The target was bacterial arsenate reductase.

Target sequence: MKNILVLCTGNSCRSQIAEGYLRHFAGDKATIYSAGIETHGVNPKAIQVMAEDGIDISKHTSNNVDEYVGIPFDYVITVCDNAKENCPYFPTNAEKFHHNFPDPARAQGSPDEVMNEFRRVRDMIKEWSASFVAEHLKD

Starting minibinder sequence: DEPLTEVDLQWARFLLYRFGGDLRRIRAFADYLEREASDPAVRASAATLRRLNGARGEDRLREFREFVRLARRGGVAAEIELYQLVVRYTRAQ

Modelled complex:
Amino acid sequence: MKNILVLCTGNSCRSQIAEGYLRHFAGDKATIYSAGIETHGVNPKAIQVMAEDGIDISKHTSNNVDEYVGIPFDYVITVCDNAKENCPYFPTNAEKFHHNFPDPARAQGSPDEVMNEFRRVRDMIKEWSASFVAEHLKD
Amino acid sequence: DEPLTEVDLQWARFLLYRFGGDLRRIRAFADYLEREASDPAVRASAATLRRLNGARGEDRLREFREFVRLARRGGVAAEIELYQLVVRYTRAQ
Repeated sequence: MKNILVLCTGNSCRSQIAEGYLRHFAGDKATIYSAGIETHGVNPKAIQVMAEDGIDISKHTSNNVDEYVGIPFDYVITVCDNAKENCPYFPTNAEKFHHNFPDPARAQGSPDEVMNEFRRVRDMIKEWSASFVAEHLKD
Repeated sequence: DEPLTEVDLQWARFLLYRFGGDLRRIRAFADYLEREASDPAVRASAATLRRLNGARGEDRLREFREFVRLARRGGVAAEIELYQLVVRYTRAQ
């Protein structure tokens, strides 16, 4: 049973989507947490696109990472785009992983174009999450 | 004269957020570190916090970066302890 933390700046979109997919793929192999350093609640568009893929994250909370300081994490994953934002630092003995995902909340365009960007980023995170579980959470 | 890293900057921003410019609270935290820290580098770095001179903005950030740099010489264990002590000390009571 692993404890896994997923970090993003705001814990509104990318880390919430990743939490949903990691939990879905990991099942009983891991407990999945997500957090940020500037929390603003879960983005409704993230909830919508996850529901479109059959995963309900509507009851997720947006949490500051300092709420989790006492948890002995095995893996810590950062999902921010470190070329375009300041990714959070969390000192830990956990094995650290990172993958750059575009921030869909920064998407511009019509409402449909914005939603398509959320779907695109969702699909990227889904694929990455499935691969991560397959590689790192073996029985 | 060591160069300061992006990690040092991230740490300093965290400290600035938690303490702001409240020198009395920062100096009291230095006393807390001397009492509670088990890591020698973390405990020794408390003196740097006591020397803060009321600087603001960018200068305060630089002072926190130097404190962090000294504390981090204790390695990851020192960083974990420092993070936990900052959170414990600054959490609303």

All structures and binding changes described here were computed predictions, not measurements.

## Design 1

The binder variant p.Arg18Thr/p.Tyr83Ile lost predicted affinity relative to the start. Arg18 had formed a salt bridge with target Asp66, and Tyr83 had rested against target Val69, Phe90 and Pro91. The variant could not be placed reliably on the target. Losing the charge, the aromatic ring or both may have been responsible.

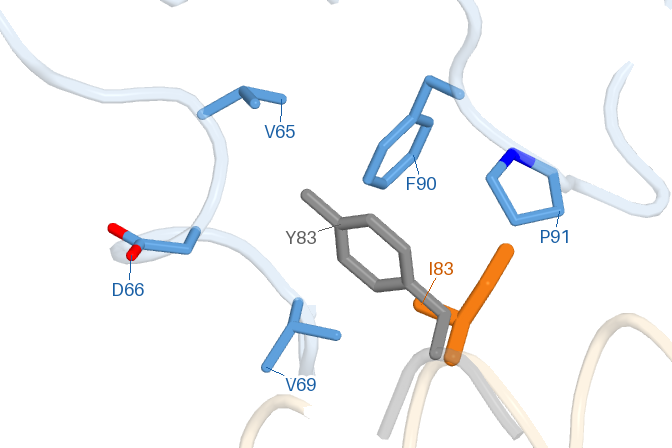
Substitution p.Tyr83Ile overlaid on the earlier pose, with the old side chain gray, the new one orange, and target Val65, Asp66, Val69, Phe90 and Pro91 blue. Only one of the repeated predictions is pictured each time, with dashes for its possible hydrogen bonds; a bond that most other predictions lack is treated as absent in the text.

## Design 2

With the start still the baseline, p.Trp11Tyr/p.Glu79Leu lowered predicted affinity. Both original residues had touched target Tyr89, with Glu79 also hydrogen-bonding to it and contacting target Pro91. Tyrosine offers a smaller ring and leucine no polar group, but no dependable binding arrangement emerged, and the two effects could not be separated.

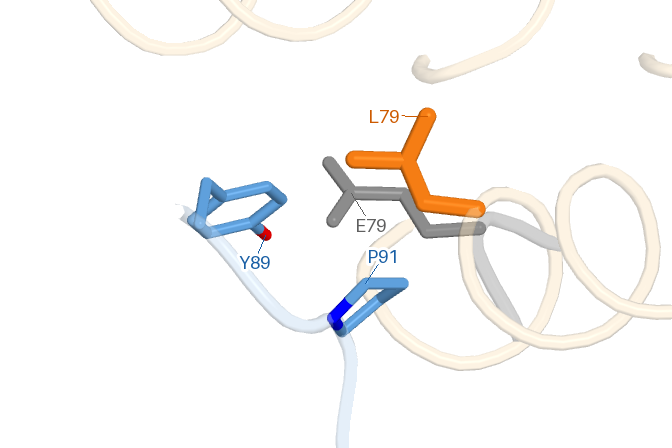
Substitution p.Glu79Leu overlaid on the earlier pose, beside target Tyr89 and Pro91.

## Design 3

The predicted effect of p.Glu79Tyr alone on binding was unfavorable compared with the start. Where Glu79 had met target Tyr89 and Pro91, the binder's placement was now uncertain. A bulky, rigid ring may have fitted poorly there.

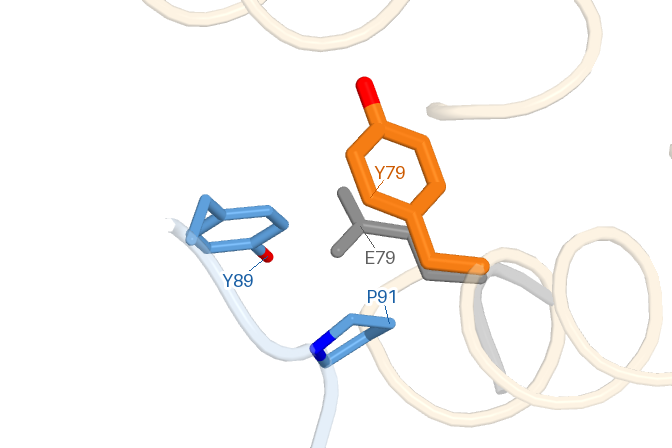
Substitution p.Glu79Tyr overlaid on the earlier pose, near target Tyr89 and Pro91.

## Design 4

The p.Ile80Gln variant was predicted to bind about as tightly as the start, which was retained. Ile80, in helix 5, had contacted target Pro91 and Thr92. Glutamine met target Val69 and Pro91 and hydrogen-bonded to the latter's backbone. The binder shifted, gaining some contacts and losing others, including Arg18's salt bridge, so the changes may have canceled out.

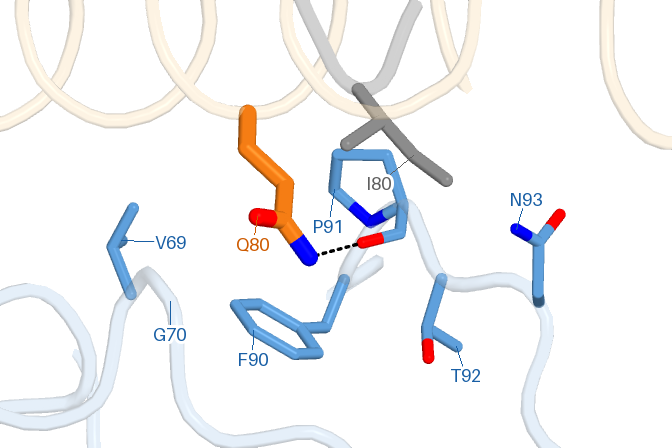
Substitution p.Ile80Gln with target Val69, Pro91, Thr92 and Asn93.

## Design 5

Versus the start, p.Arg18Lys was predicted to bind about equally well and was not kept. Lysine preserved the salt bridge from helix 1 to target Asp66, suggesting that either positive side chain could serve.

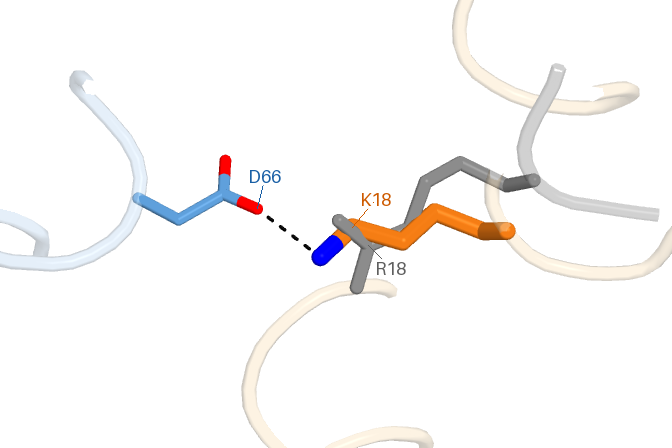
Substitution p.Arg18Lys with target Asp66.

## Design 6

The variant p.Val7Glu/p.Tyr17Arg brought a large gain in predicted affinity and became the best design so far. In helix 1, Glu7 replaced valine's nonpolar contact with target Tyr89 with a hydrogen bond. Tyr17 had lacked a steady partner, whereas Arg17 lay against target Ile37 and formed a salt bridge with target Asp66. Binder Arg91 also gained a salt bridge to target Glu67. Added charge pairing probably helped, though neither substitution could be credited alone.

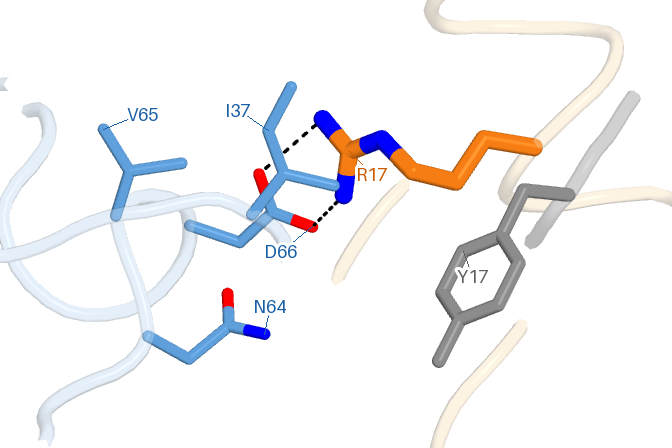
Substitution p.Tyr17Arg with target Ile37, Asn64, Val65 and Asp66.

## Design 7

With design 6 as the baseline, p.Glu7Met/p.Arg17Leu sharply lowered predicted affinity. The binder no longer had a reliable position on the target. These nonpolar side chains could not reproduce the hydrogen bond to target Tyr89 or the salt bridge to target Asp66, a plausible reason for the decline.

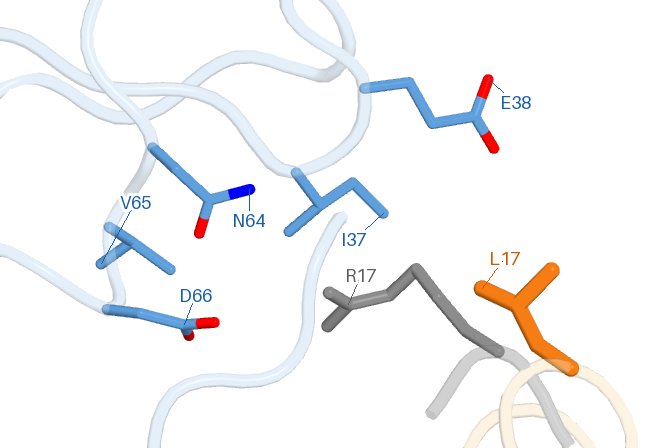
Substitution p.Arg17Leu with target Ile37, Glu38 and Asp66.

## Design 8

The computed effect of p.Trp11Phe on binding was favorable relative to design 6, making this the best design so far. Both rings leaned on target Tyr89, but binder Gln10 now also nestled against target Cys87, and binder Glu79 against target Pro91. The smaller ring may have let the surrounding residues settle closer.

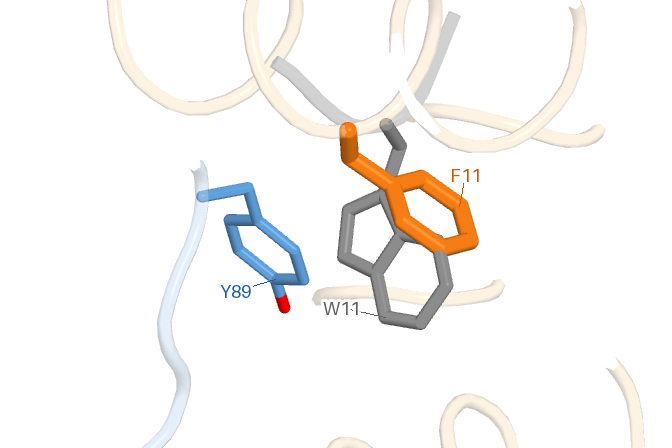
Substitution p.Trp11Phe with target Tyr89.

## Design 9

The p.Arg17Asn/p.Arg72Lys variant was predicted to bind less tightly than design 8. Short, neutral Asn17 lost arginine's contacts with target Ile37 and Asp66. In helix 4, Arg72 had only grazed target Tyr89, and lysine found no steady partner. The loss at position 17 was more conspicuous, but either substitution could have contributed.

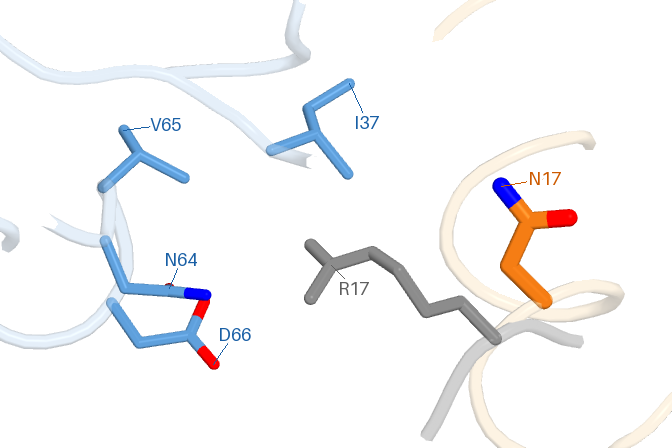
Substitution p.Arg17Asn with target Ile37, Asn64, Val65 and Asp66.

## Design 10

Versus design 8, p.Arg72Lys/p.Tyr83Ile was predicted to bind far worse. Ile83 still touched target Val69, Tyr89 and Pro91 but lost tyrosine's packing and hydrogen bond with target Asp66. Tyrosine may suit this spot because its ring covers nonpolar surface while its hydroxyl reaches the acid. However, Lys72 again lacked steady contact, and its share of the loss was unknown.

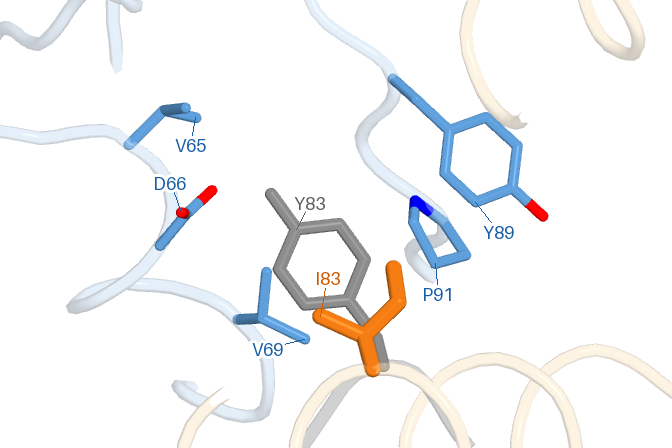
Substitution p.Tyr83Ile with target Asp66, Val69, Tyr89 and Pro91.

## Design 11

The variant p.Gln10Val/p.Gln84Leu showed a large loss of predicted affinity against design 8. Gln10 and Gln84 had hydrogen-bonded to the target backbone at Cys87 and Val69, respectively. Their replacements made only nonpolar contacts, Val10 with target Tyr89 and Leu84 with target Val69, and binder Arg17 lost its salt bridge. One or both amides may have helped align the helices.

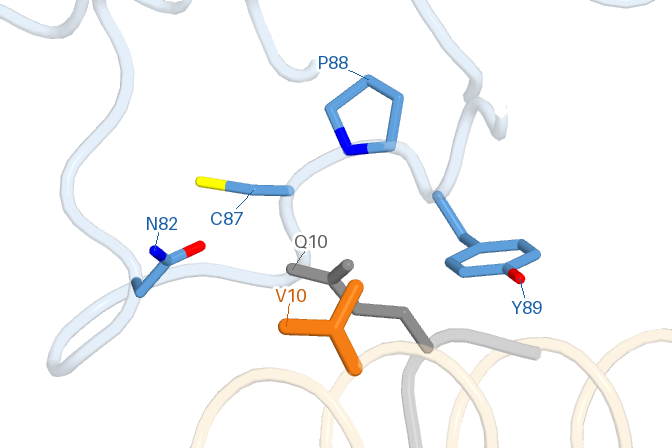
Substitution p.Gln10Val with target Asn82, Cys87, Pro88 and Tyr89.

## Design 12

With design 8 as the baseline, the reversion p.Arg17Tyr lowered predicted affinity. Tyrosine kept the contact with target Ile37 but not the salt bridge to target Asp66. This design isolated position 17 and suggested that arginine's charge added something that packing alone could not.

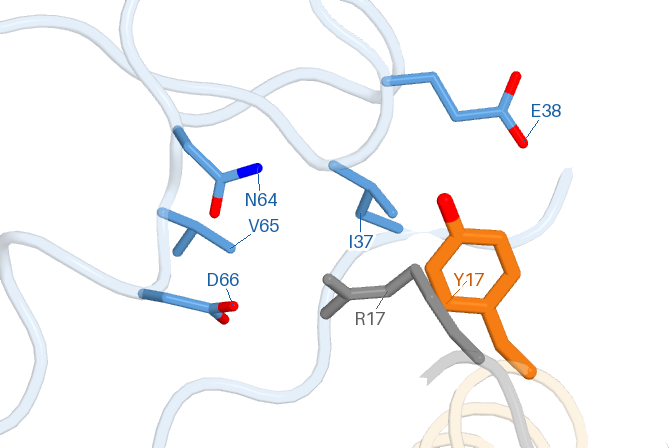
Substitution p.Arg17Tyr with target Ile37, Glu38 and Asp66.

## Design 13

The predicted effect of p.Val76Ala/p.Ile80Gln on binding was strongly unfavorable relative to design 8. Val76 had sat against target Thr92, whereas alanine merely brushed target Asn93. Gln80 kept target Pro91 but traded target Val69 for Thr92. Reduced nonpolar packing was a possible cause. Although p.Ile80Gln had been neutral in design 4, that background differed, so alanine could not take all the blame.

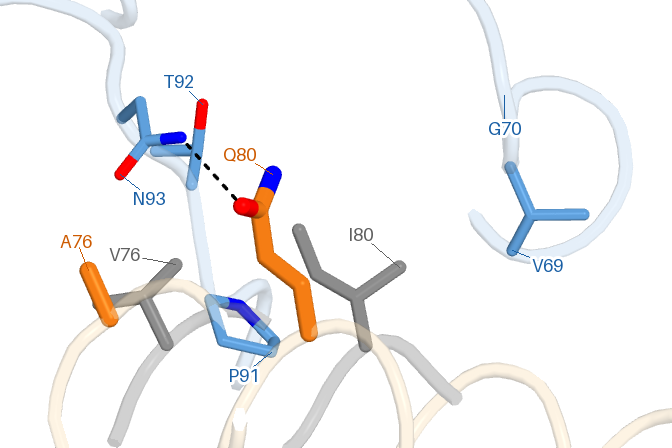
Substitutions p.Val76Ala/p.Ile80Gln with target Val69, Pro91, Thr92 and Asn93.

## Design 14

The p.Arg72Trp variant was predicted to bind far less tightly than design 8. Both side chains only skimmed target Tyr89, so direct contacts did not explain the result. The large ring may have acted indirectly, since binder Gln10, Val76 and Glu79 all lost interactions.

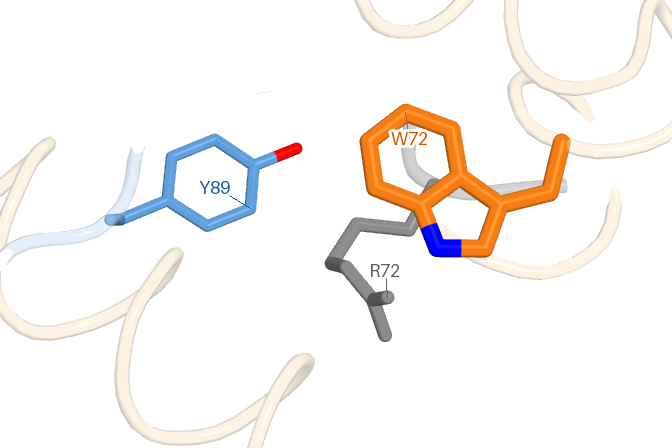
Substitution p.Arg72Trp with target Tyr89.

## Design 15

Versus design 8, p.Glu7Trp was predicted to bind worse. In design 8, Glu7 lay against target Tyr89 and formed a salt bridge with target Lys96. Tryptophan hardly reached the former and could not pair with the latter's charge, so its extra surface apparently offered little in return.

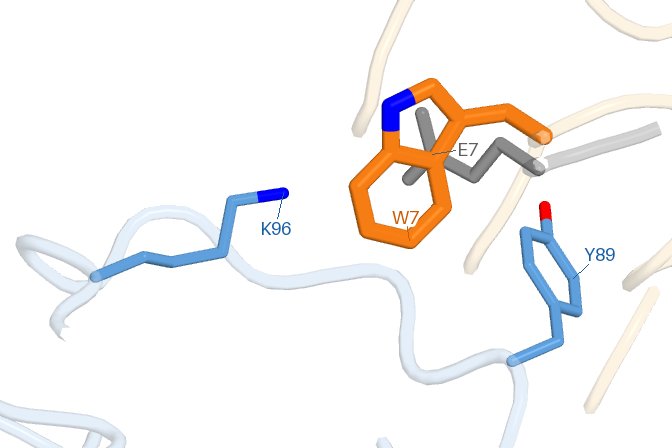
Substitution p.Glu7Trp with target Tyr89 and Lys96.

## Design 16

The variant p.Glu79Met roughly matched design 8 in predicted affinity and was not kept. Methionine lost the hydrogen bond to target Tyr89 and made only glancing contact with it and target Pro91, while binder Gln10 gained a hydrogen bond to target Asn82. Glutamate's bond therefore seemed dispensable or replaceable. A flexible chain may fit here more easily than design 3's ring, although the backgrounds differed.

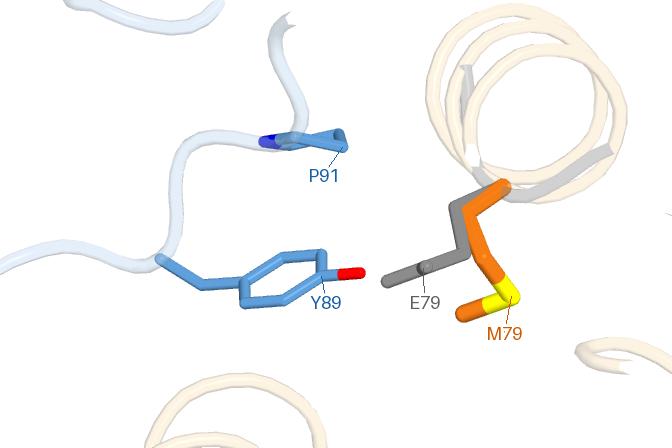
Substitution p.Glu79Met with target Tyr89 and Pro91.

## What the predictions favored

Design 8 was the best overall. It carried p.Val7Glu/p.Trp11Phe/p.Tyr17Arg and was predicted to bind far better than the start, with a confidently modelled interface.

Final sequence: DEPLTEEDLQFARFLLRRFGGDLRRIRAFADYLEREASDPAVRASAATLRRLNGARGEDRLREFREFVRLARRGGVAAEIELYQLVVRYTRAQ

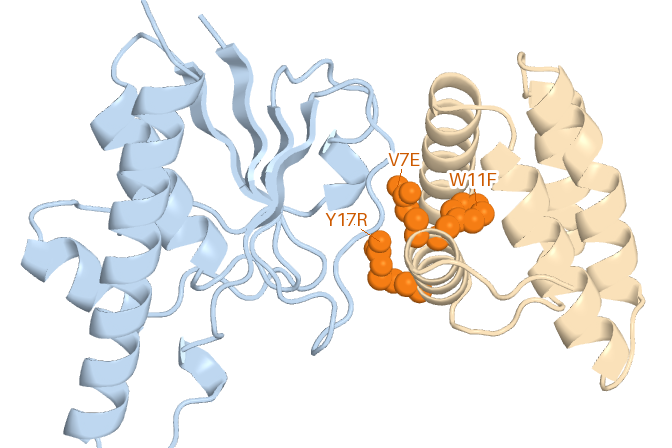
The final complex, with the target pale blue, the binder pale orange and the side chains of p.Val7Glu/p.Trp11Phe/p.Tyr17Arg as orange spheres.

Binder helices 1 and 5 carried the interface. On helix 1, the predictions favored positive side chains facing target Asp66: arginine at 17, and arginine or lysine at 18. They also favored glutamate at 7 near target Tyr89 and Lys96, and phenylalanine over tryptophan at 11.

On helix 5, Arg91 paired with target Glu67, though it was never varied, and position 79 accepted glutamate or methionine. Paired substitutions gave less direct support for nonpolar Val76 and Ile80 along the target's Pro91–Thr92 loop, Tyr83 spanning target Asp66 and Pro91, and glutamines at 10 and 84 bonding to the target backbone.

The predictions argued against bulky aromatics at binder positions 7, 72 and 79, against removing the charge at 17, and against exchanging both backbone-binding glutamines for nonpolar residues.